The target here is a putative transcriptional regulator of the Crp/Fnr family from Cyanophyceae, and the binder is a nanobody. Residues are numbered sequentially along each chain as shown.

Target sequence: MADRKMLEPVRTIELFQKAPSPMTFYAGQIIFREGDLGDVMYGIIEGEVQMWVNGKVIETLYSGDVFGTGALIHSDFQRTSTAIAVTDTQLGFLDRQRFLYAVHQTPMFSLQIMKSYSDRFRRLKSQASLNN

Starting nanobody: QVQLQESGGGLVQAGGSLRLSCAASGRTFSITIMGWYRQAPGKERELVATINTDGIIGYADSVRGRFTIARDNAKNTVYLQMNSLNPEDTAVYYCNAASRLGPDSPPDHYWGQGTQVTVSS

In silico complex, binder last:
């Protein structure tokens, strides 16, 4: 049971976040807007988040998924989508320093993050092949 | 809760330089990212330059090599040195900051009132 949870990046986020408690968003609340400058990435402890671009739902994310990492990676710090809590949602979060610290202490975290994005990319490729 | 105050705008001839400043004041736990946007008449607001507390910098392609952003973390102040100005740089320049009231708080986004930069031919 613990090993299965250690495969999810949200467990690593919980271990290394600076703040003592997760952030809570209620159903319908906006977590961030497209165009905002971002300073943290998020992991979904419990709940459901939709990612929106240009008024359309692009993805739905669930407990264990991560999002918002691009703002830590890209030097413009921009959010490229709007994240909205679909249900009452609890989020773990890391700023850039804590993200790098987590990678340094637990290199598997890098693989957990890459797997999360690879899975999302695979889903998007599947969707694109159906829409052509 | 955070106020952003821009200064340093004005009228300058093409090829000239200006230095913009933006000071953040008010209640905050941390201001992690500051940046500059601009909006020309009839155009959408666009990102010009950003800087975080670690000194990581991003520039729009249109200003790279001509503009330099710098930050004084102790004063929560960001500067934009604008060199080799051309008329297409004419815009209202806005300061922006991402700020949190506490370690568990999501960031809020704050905008300055803007400062006009006009570059004449």
């Amino acid at each position: 049971m613990a090993d299965r949870k250690m495969l999810e990046p949200v467990r690593t986020i919980e271990l290394f976040q600076k703040a003592p408690s997760p952030m809570t968003f209620y159903a319908g609340q906006i977590i961030f807007r497209e165009g905002d400058l971002g300073d943290v990435m998020y992991g979904i402890i419990e709940g459901e988040v939709q990612m929106w671009v240009n008024g359309k739902v692009i993805e739905t994310l669930y407990s264990g998924d991560v999002f918002g990492t691009g703002a830590l990676i890209h030097s413009d710090f921009q959010r490229t989508s709007t994240a909205i809590a679909v249900t009452d949602t609890q989020l773990g979060f890391l700023d850039r320093q804590r993200f790098l610290y987590a990678v340094h202490q637990t290199p598997m975290f890098s693989l957990q993050i890459m797997k999360s994005y690879s899975d999302r990319f695979r889903r998007l490729k599947s969707q694109a092949s159906l829409n052509n | 809760q955070v106020q952003l105050q821009e200064s340093g705008g004005g009228l300058v001839q093409a090829g000239g330089s200006l230095r913009l400043s933006c000071a953040a004041s008010g209640r905050t736990f941390s201001i992690t990212i500051m940046g500059w946007y601009r909006q020309a008449p009839g155009k959408e607001r666009e990102l010009v330059a950003t800087i975080n507390t670690d000194g990581i910098i991003g520039y729009a392609d249109s200003v790279r090599g001509r503009f330099t952003i710098a930050r004084d973390n102790a004063k929560n102040t960001v500067y934009l040195q604008m060199n080799s100005l051309n008329p297409e740089d004419t815009a209202v320049y806005y300061c922006n900051a991402a700020s949190r009231l506490g370690p568990d708080s999501p960031p809020d986004h704050y905008w300055g009132q803007g400062t006009q930069v006009t570059v004449s031919s």

Everything said below about structure or binding is a structure prediction model's presumably reasonable guess, and none of it has been measured.

Q: Start with a double variant of the starting nanobody: T32R in CDR1 together with P107L in CDR3. Label it as a gain, a loss or neutral with respect to predicted binding.

A: Gain. It is predicted to bind better than the starting design, so it becomes the current lead. In the starting design, T32 hydrogen-bonds to the target's D39 and sits against it, while P107 also rests on D39. After the change, R32 makes only light contact with D39, and L107 covers both G38 and D39. Nearby, the binder's L47 and T50 both pick up the target's L37, while I33 lets go of D39 and P106 lets go of M23. A positive charge near an acidic residue is a plausible help, as is a greasier side chain at 107, but the two mutations arrive together and neither can be given the credit.

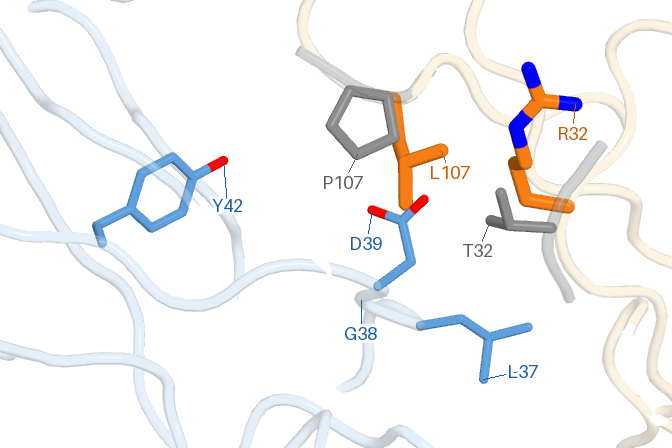
T32R and P107L in close-up, with the old side chains in gray, the new ones in orange and the target's L37, G38, D39 and Y42 in blue. Here and below, any dashes link polar atoms that lie close in one sampled model; the text goes by what most predictions agree on, which may be fewer bonds.

Q: True or false: the I33T variant, which swaps a greasy CDR1 side chain for a smaller, more polar one, would outperform the current lead in predicted binding.

A: False, it is predicted to underperform, and the current lead stays. I33 lies against three target residues: L37, G38 and F77. T33 keeps only L37. The likely reason is that threonine offers less greasy surface to a patch that includes a leucine and a phenylalanine.

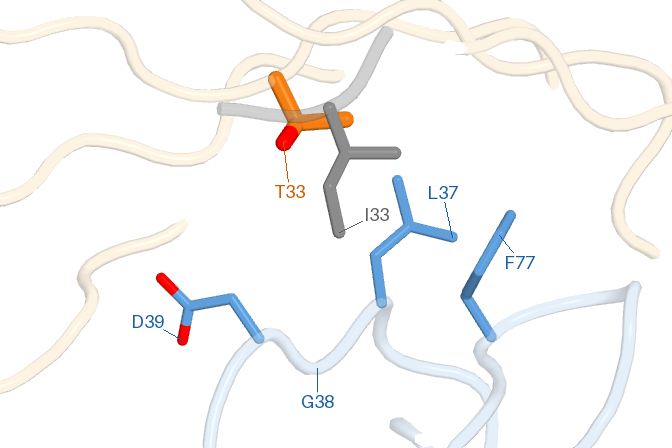
I33T in close-up, with the target's L37, G38, D39 and F77.

Q: My supervisor asked me to check a variant with two mutations, I33M in CDR1 and I51N in CDR2. Is it predicted to be a better binder than the current lead?

A: No, they're predicted to be about on par, so the lead is unchanged. M33 still covers L37 and F77 on the target but gives up G38. I51 only grazes F77 to begin with, and N51 has no lasting contact at all. Next to it, T50 loses its hydrogen bond to the backbone of the target's S75. Methionine is a large, greasy stand-in for isoleucine, which may be why the patch tolerates it. With two mutations at once, though, a small gain at one position could be hiding a small loss at the other.

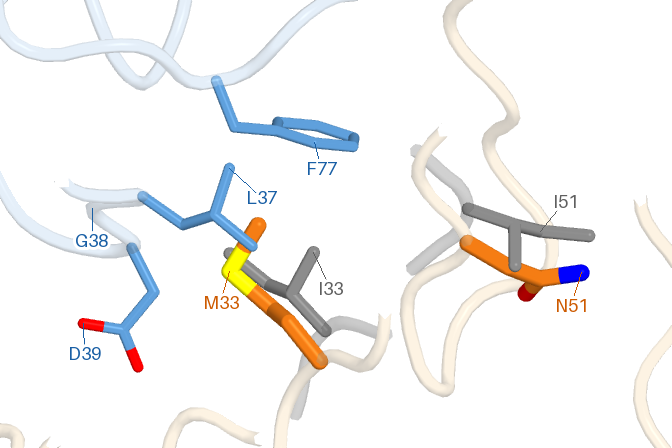
I33M and I51N in close-up, with the target's L37, G38, D39 and F77.

Q: Back to CDR3. Label the L107F variant as a gain, a loss or neutral with respect to predicted binding.

A: Loss, and a large one. The current lead keeps L107, which sits on the target's G38 and D39. With F107, the model no longer places this part of the binder with any confidence, so there are no new contacts to read. One inference is that a bulky aromatic ring is too big for this spot.

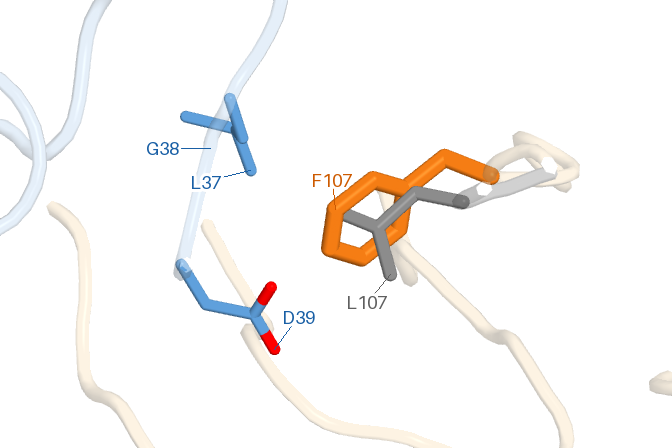
L107F in close-up, with the target's L37, G38 and D39.

Q: True or false: the S105R variant, which puts a long, positively charged side chain in CDR3 in place of a small polar one, would outperform the current lead in predicted binding.

A: True, it is predicted to outperform it, and S105R is carried forward. The contacts say little about why. S105 just grazes the target's M23, and R105 does the same. No salt bridge or hydrogen bond appears, so the cause of this gain remains open.

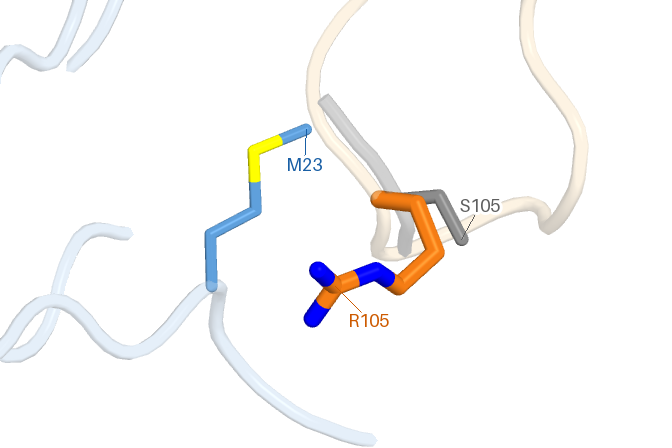
S105R in close-up, with the target's M23.

Q: I've been asked to compare the D104Y variant, another CDR3 mutation, with the current lead, which now includes R105. Is it the better binder by prediction?

A: No, it's predicted to be a poorer one, and the lead stands. D104 hydrogen-bonds to the target's S21 and also rests on A19 and F93. Y104 keeps A19 and F93 and adds P20, but the hydrogen bond to S21 is gone. There are losses further away too: the binder's Y37 drops both its hydrogen bond to the backbone of G35 and its contact with L37, and P103 comes off A19. The extra aromatic surface apparently doesn't make up for the lost polar contacts.

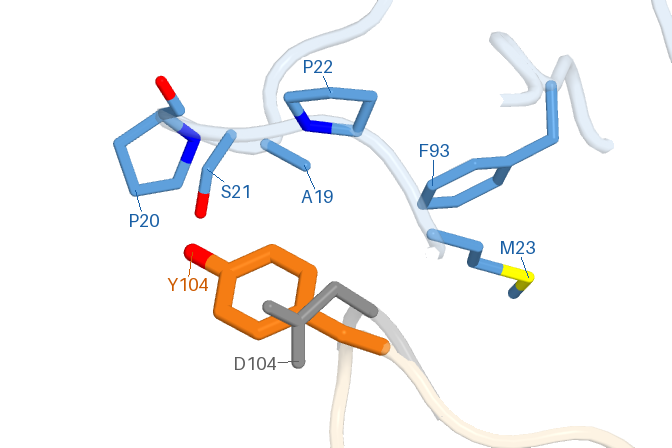
D104Y in close-up, with the target's A19, P20, S21, P22, M23 and F93.

Q: Label the G58A variant, which adds a single methyl group in CDR2, as a gain, a loss or neutral with respect to predicted binding.

A: Loss, and again a large one, so the lead doesn't change. G58 only brushes the target's S75 and D76, whereas A58 presses against both. That sounds helpful, yet other contacts disappear: T50 loses its hydrogen bond to the backbone of S75, I56 comes away from R96, and P103 comes away from A19. It may be that there is little room here, so that even a methyl group costs more than it brings.

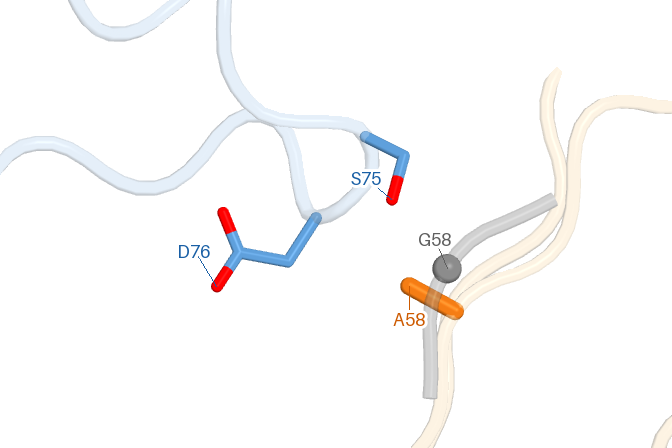
G58A in close-up, with the target's S75 and D76.

Q: True or false: the L107R variant, with a long, charged side chain at this CDR3 position, would outperform the current lead in predicted binding.

A: False, it is predicted to underperform by a wide margin. L107 and its contacts with G38 and D39 therefore stay in the lead. As with phenylalanine at this position, the model gives no placement for R107 that can be trusted. The target's acidic D39 is close by, but a positive charge at 107 evidently isn't enough to rescue the variant. Size is the simplest inference, since arginine and phenylalanine are both larger than leucine.

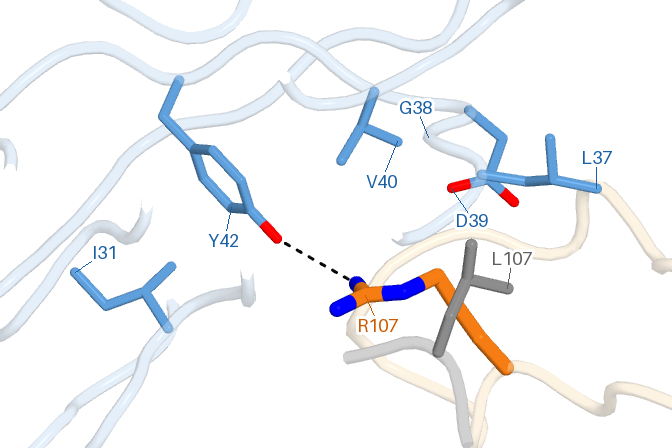
L107R in close-up, with the target's I31, L37, G38, D39, V40 and Y42.

Q: Here is a subtle one to check for a colleague: I33V in CDR1, which trims a greasy side chain by one carbon. Is this variant predicted to bind better than the current lead?

A: No, it's predicted to be a poorer binder, and I33 remains. V33 touches the same two target residues as I33 does in the lead, L37 and F77. The neighboring T50 trades its contact with L37 for one with D76. With so little change in the contacts, the best guess is that the slightly smaller side chain fills the greasy patch less well.

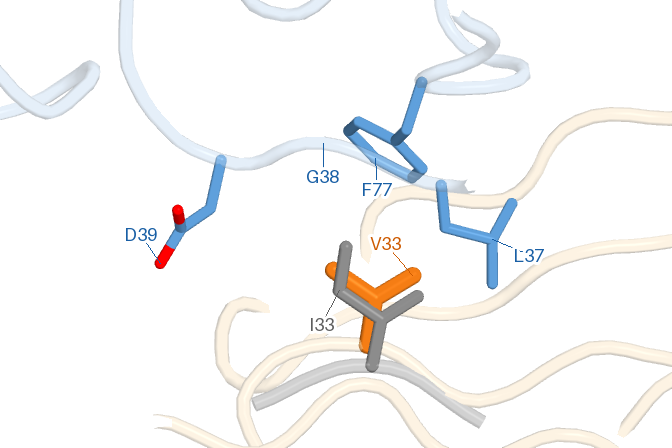
I33V in close-up, with the target's L37, G38, D39 and F77.

Q: Label the L107A variant, which cuts this CDR3 side chain down to a methyl group, as a gain, a loss or neutral with respect to predicted binding.

A: Neutral. It is predicted to perform about as well as the current lead, which is kept. A107 has no lasting contact with the target, so the leucine's hold on G38 and D39 is lost. In exchange, R32 settles onto D39, and I33 reaches both G38 and D39. Those new CDR1 contacts may compensate for the missing one. The leucine is evidently less essential than its contacts suggest.

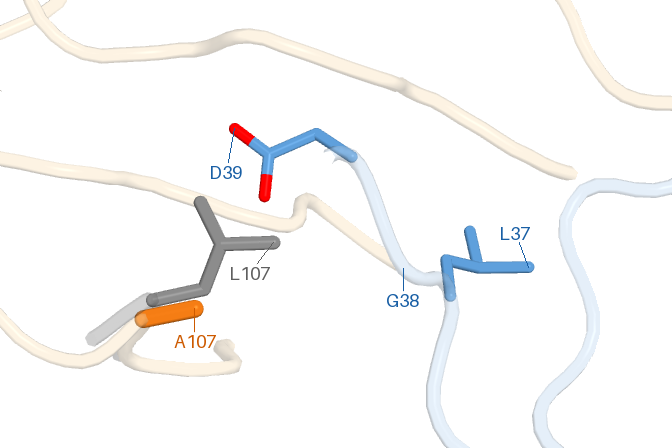
L107A in close-up, with the target's L37, G38 and D39.

Q: True or false: the M34V variant, a swap of one greasy CDR1 side chain for a smaller one, would outperform the current lead in predicted binding.

A: True, it is predicted to outperform it, and V34 joins the lead. M34 has no lasting contact with the target, and V34 does no more than graze L37. Around it, I33 gains G38 while P103 loses A19. Those shifts are too small to explain the gain. An indirect effect within the binder is possible, but the contacts can't confirm it.

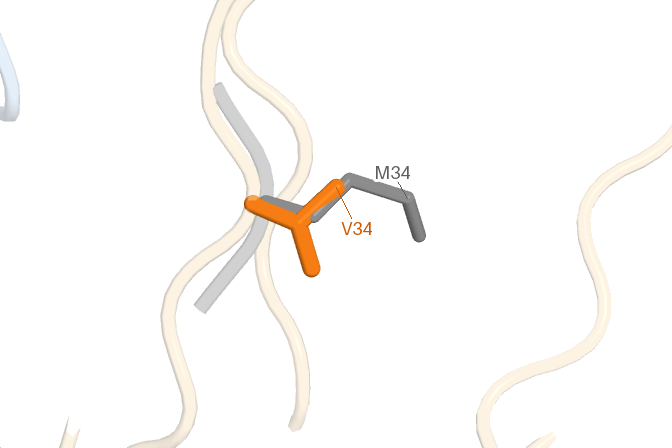
M34V in close-up, where no target residue is near enough to be drawn.

Q: The next variant on my list is G35D, which places a charged side chain in CDR1 where there was none. Is it predicted to be a better binder than the current lead, now carrying V34?

A: No, it's predicted to be a far poorer one, and G35 stays. The glycine merely grazes the target's L37. With D35, the model can't settle on a reliable position for the residue. A reasonable inference is that this spot has no place for a larger, negatively charged side chain.

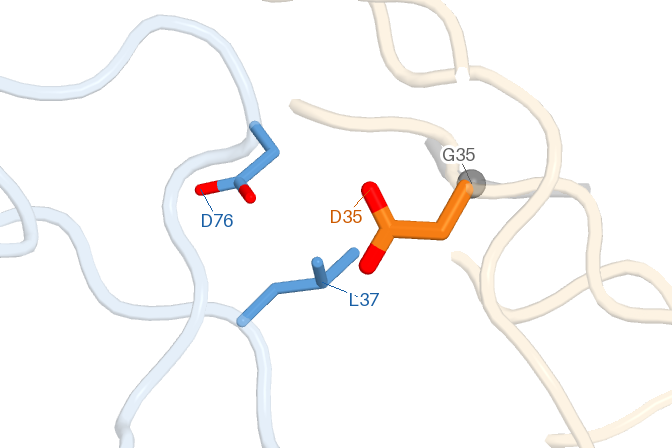
G35D in close-up, with the variant laid onto the earlier design's pose and the target's L37 and D76 drawn.

Q: Label the variant that combines D104N and L107P, both in CDR3, as a gain, a loss or neutral with respect to predicted binding.

A: Loss. It is predicted to bind less well than the current lead, so both mutations are dropped. N104 keeps the hydrogen bond to S21 and adds one to that residue's backbone. P107, the residue found in the starting design, only skims L37 and D39, where L107 sits firmly on G38 and D39. Elsewhere, R32 and I33 gain D39, but P106 loses M23 and H109 loses its hydrogen bond to the backbone of L37. The losses may outweigh the gains, though the pair can't show which mutation is responsible.

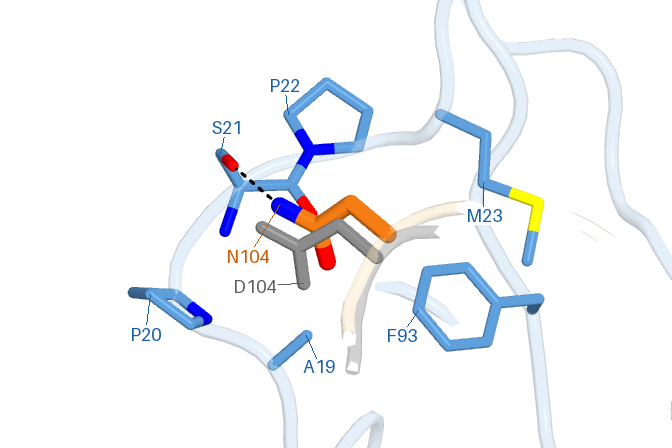
The D104N part of the double variant in close-up, with the target's A19, P20, S21, P22, M23 and F93.

Q: True or false: the R100K variant, which exchanges one positively charged CDR3 side chain for another, would outperform the current lead in predicted binding.

A: False, it is predicted to underperform, and R100 is retained. Both R100 and K100 form a salt bridge with the target's D39. The only other listed change is that I33 loses G38. Keeping the charge is evidently not sufficient. Arginine's larger charged group may suit the site better, but the contacts don't settle the matter.

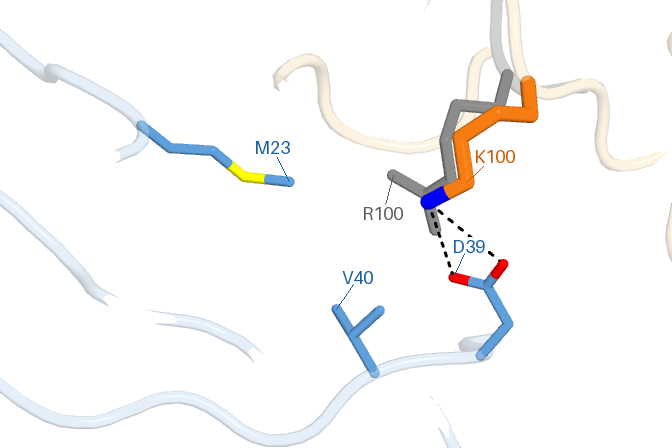
R100K in close-up, with the target's M23, D39 and V40.

Q: Could you help me judge the H109I variant, which replaces a polar aromatic ring in CDR3 with a greasy side chain? Is it predicted to be a better binder than the current lead?

A: No, it's predicted to be a poorer binder, and H109 stays in place. The histidine rests on the target's D36 and L37 and hydrogen-bonds to the backbone of L37. I109 keeps only D36. P103 and D104 both gain A19, while P106 loses M23. Isoleucine's side chain can't form hydrogen bonds, which probably accounts for at least part of the loss.

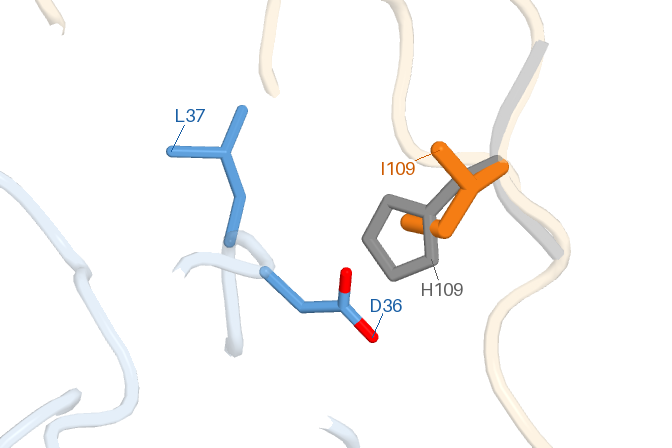
H109I in close-up, with the target's D36 and L37.

The best design overall is therefore the starting nanobody with T32R, P107L, S105R and M34V, and it is predicted to bind far better than the starting design.

Best design: QVQLQESGGGLVQAGGSLRLSCAASGRTFSIRIVGWYRQAPGKERELVATINTDGIIGYADSVRGRFTIARDNAKNTVYLQMNSLNPEDTAVYYCNAASRLGPDRPLDHYWGQGTQVTVSS

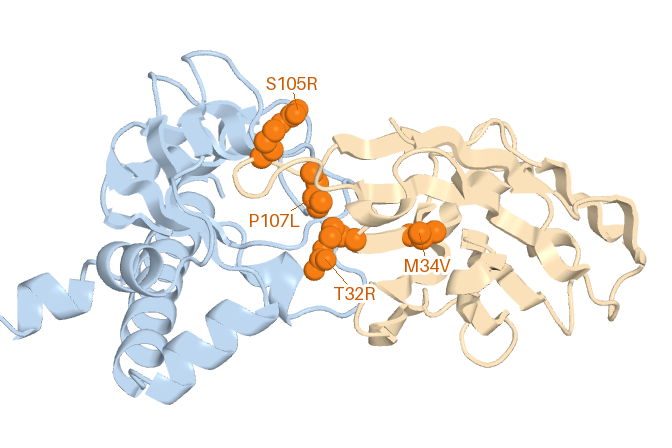
The whole complex, with the target in pale blue, the binder in pale orange and the side chains that differ from the starting design as orange spheres.

So what does this target seem to want from a binder? First, positive charge facing its acidic D39. In the modelled complex of the best design, both R32 and R100 form salt bridges with that residue. At 100, the predictions favor arginine over lysine even though both pair with D39. At 32, arginine arrived alongside P107L, so its own share of the gain is unknown.

Second, the patch formed by the target's L37 and F77 favors a greasy side chain of good size at binder position 33. Isoleucine is predicted to beat both valine and threonine. Methionine holds level, but only in a variant that also changes I51.

Third, some polar contacts look worth protecting. D104 hydrogen-bonds to the target's S21, and tyrosine there loses both that bond and predicted affinity. Asparagine keeps the bond, but it was tried only together with L107P, so its own effect is unclear. H109 hydrogen-bonds to the backbone of L37, and isoleucine is no substitute. T50 does the same with the backbone of S75, and P106 covers the target's M23 and F25, but neither of these binder residues was itself changed.

Fourth, some positions need restraint. At 107, leucine and alanine are predicted to be about equal, while phenylalanine and arginine are far worse, so large side chains are best avoided. Proline there came off worse on both occasions, each time with a second change alongside. Glycine is favored at 35 and 58, where aspartate and alanine respectively are predicted to cost a great deal.

Finally, R105 and V34 are both predicted to help while barely touching the target. They are worth keeping on the strength of the predictions, but their contacts offer no rule to carry over to another design.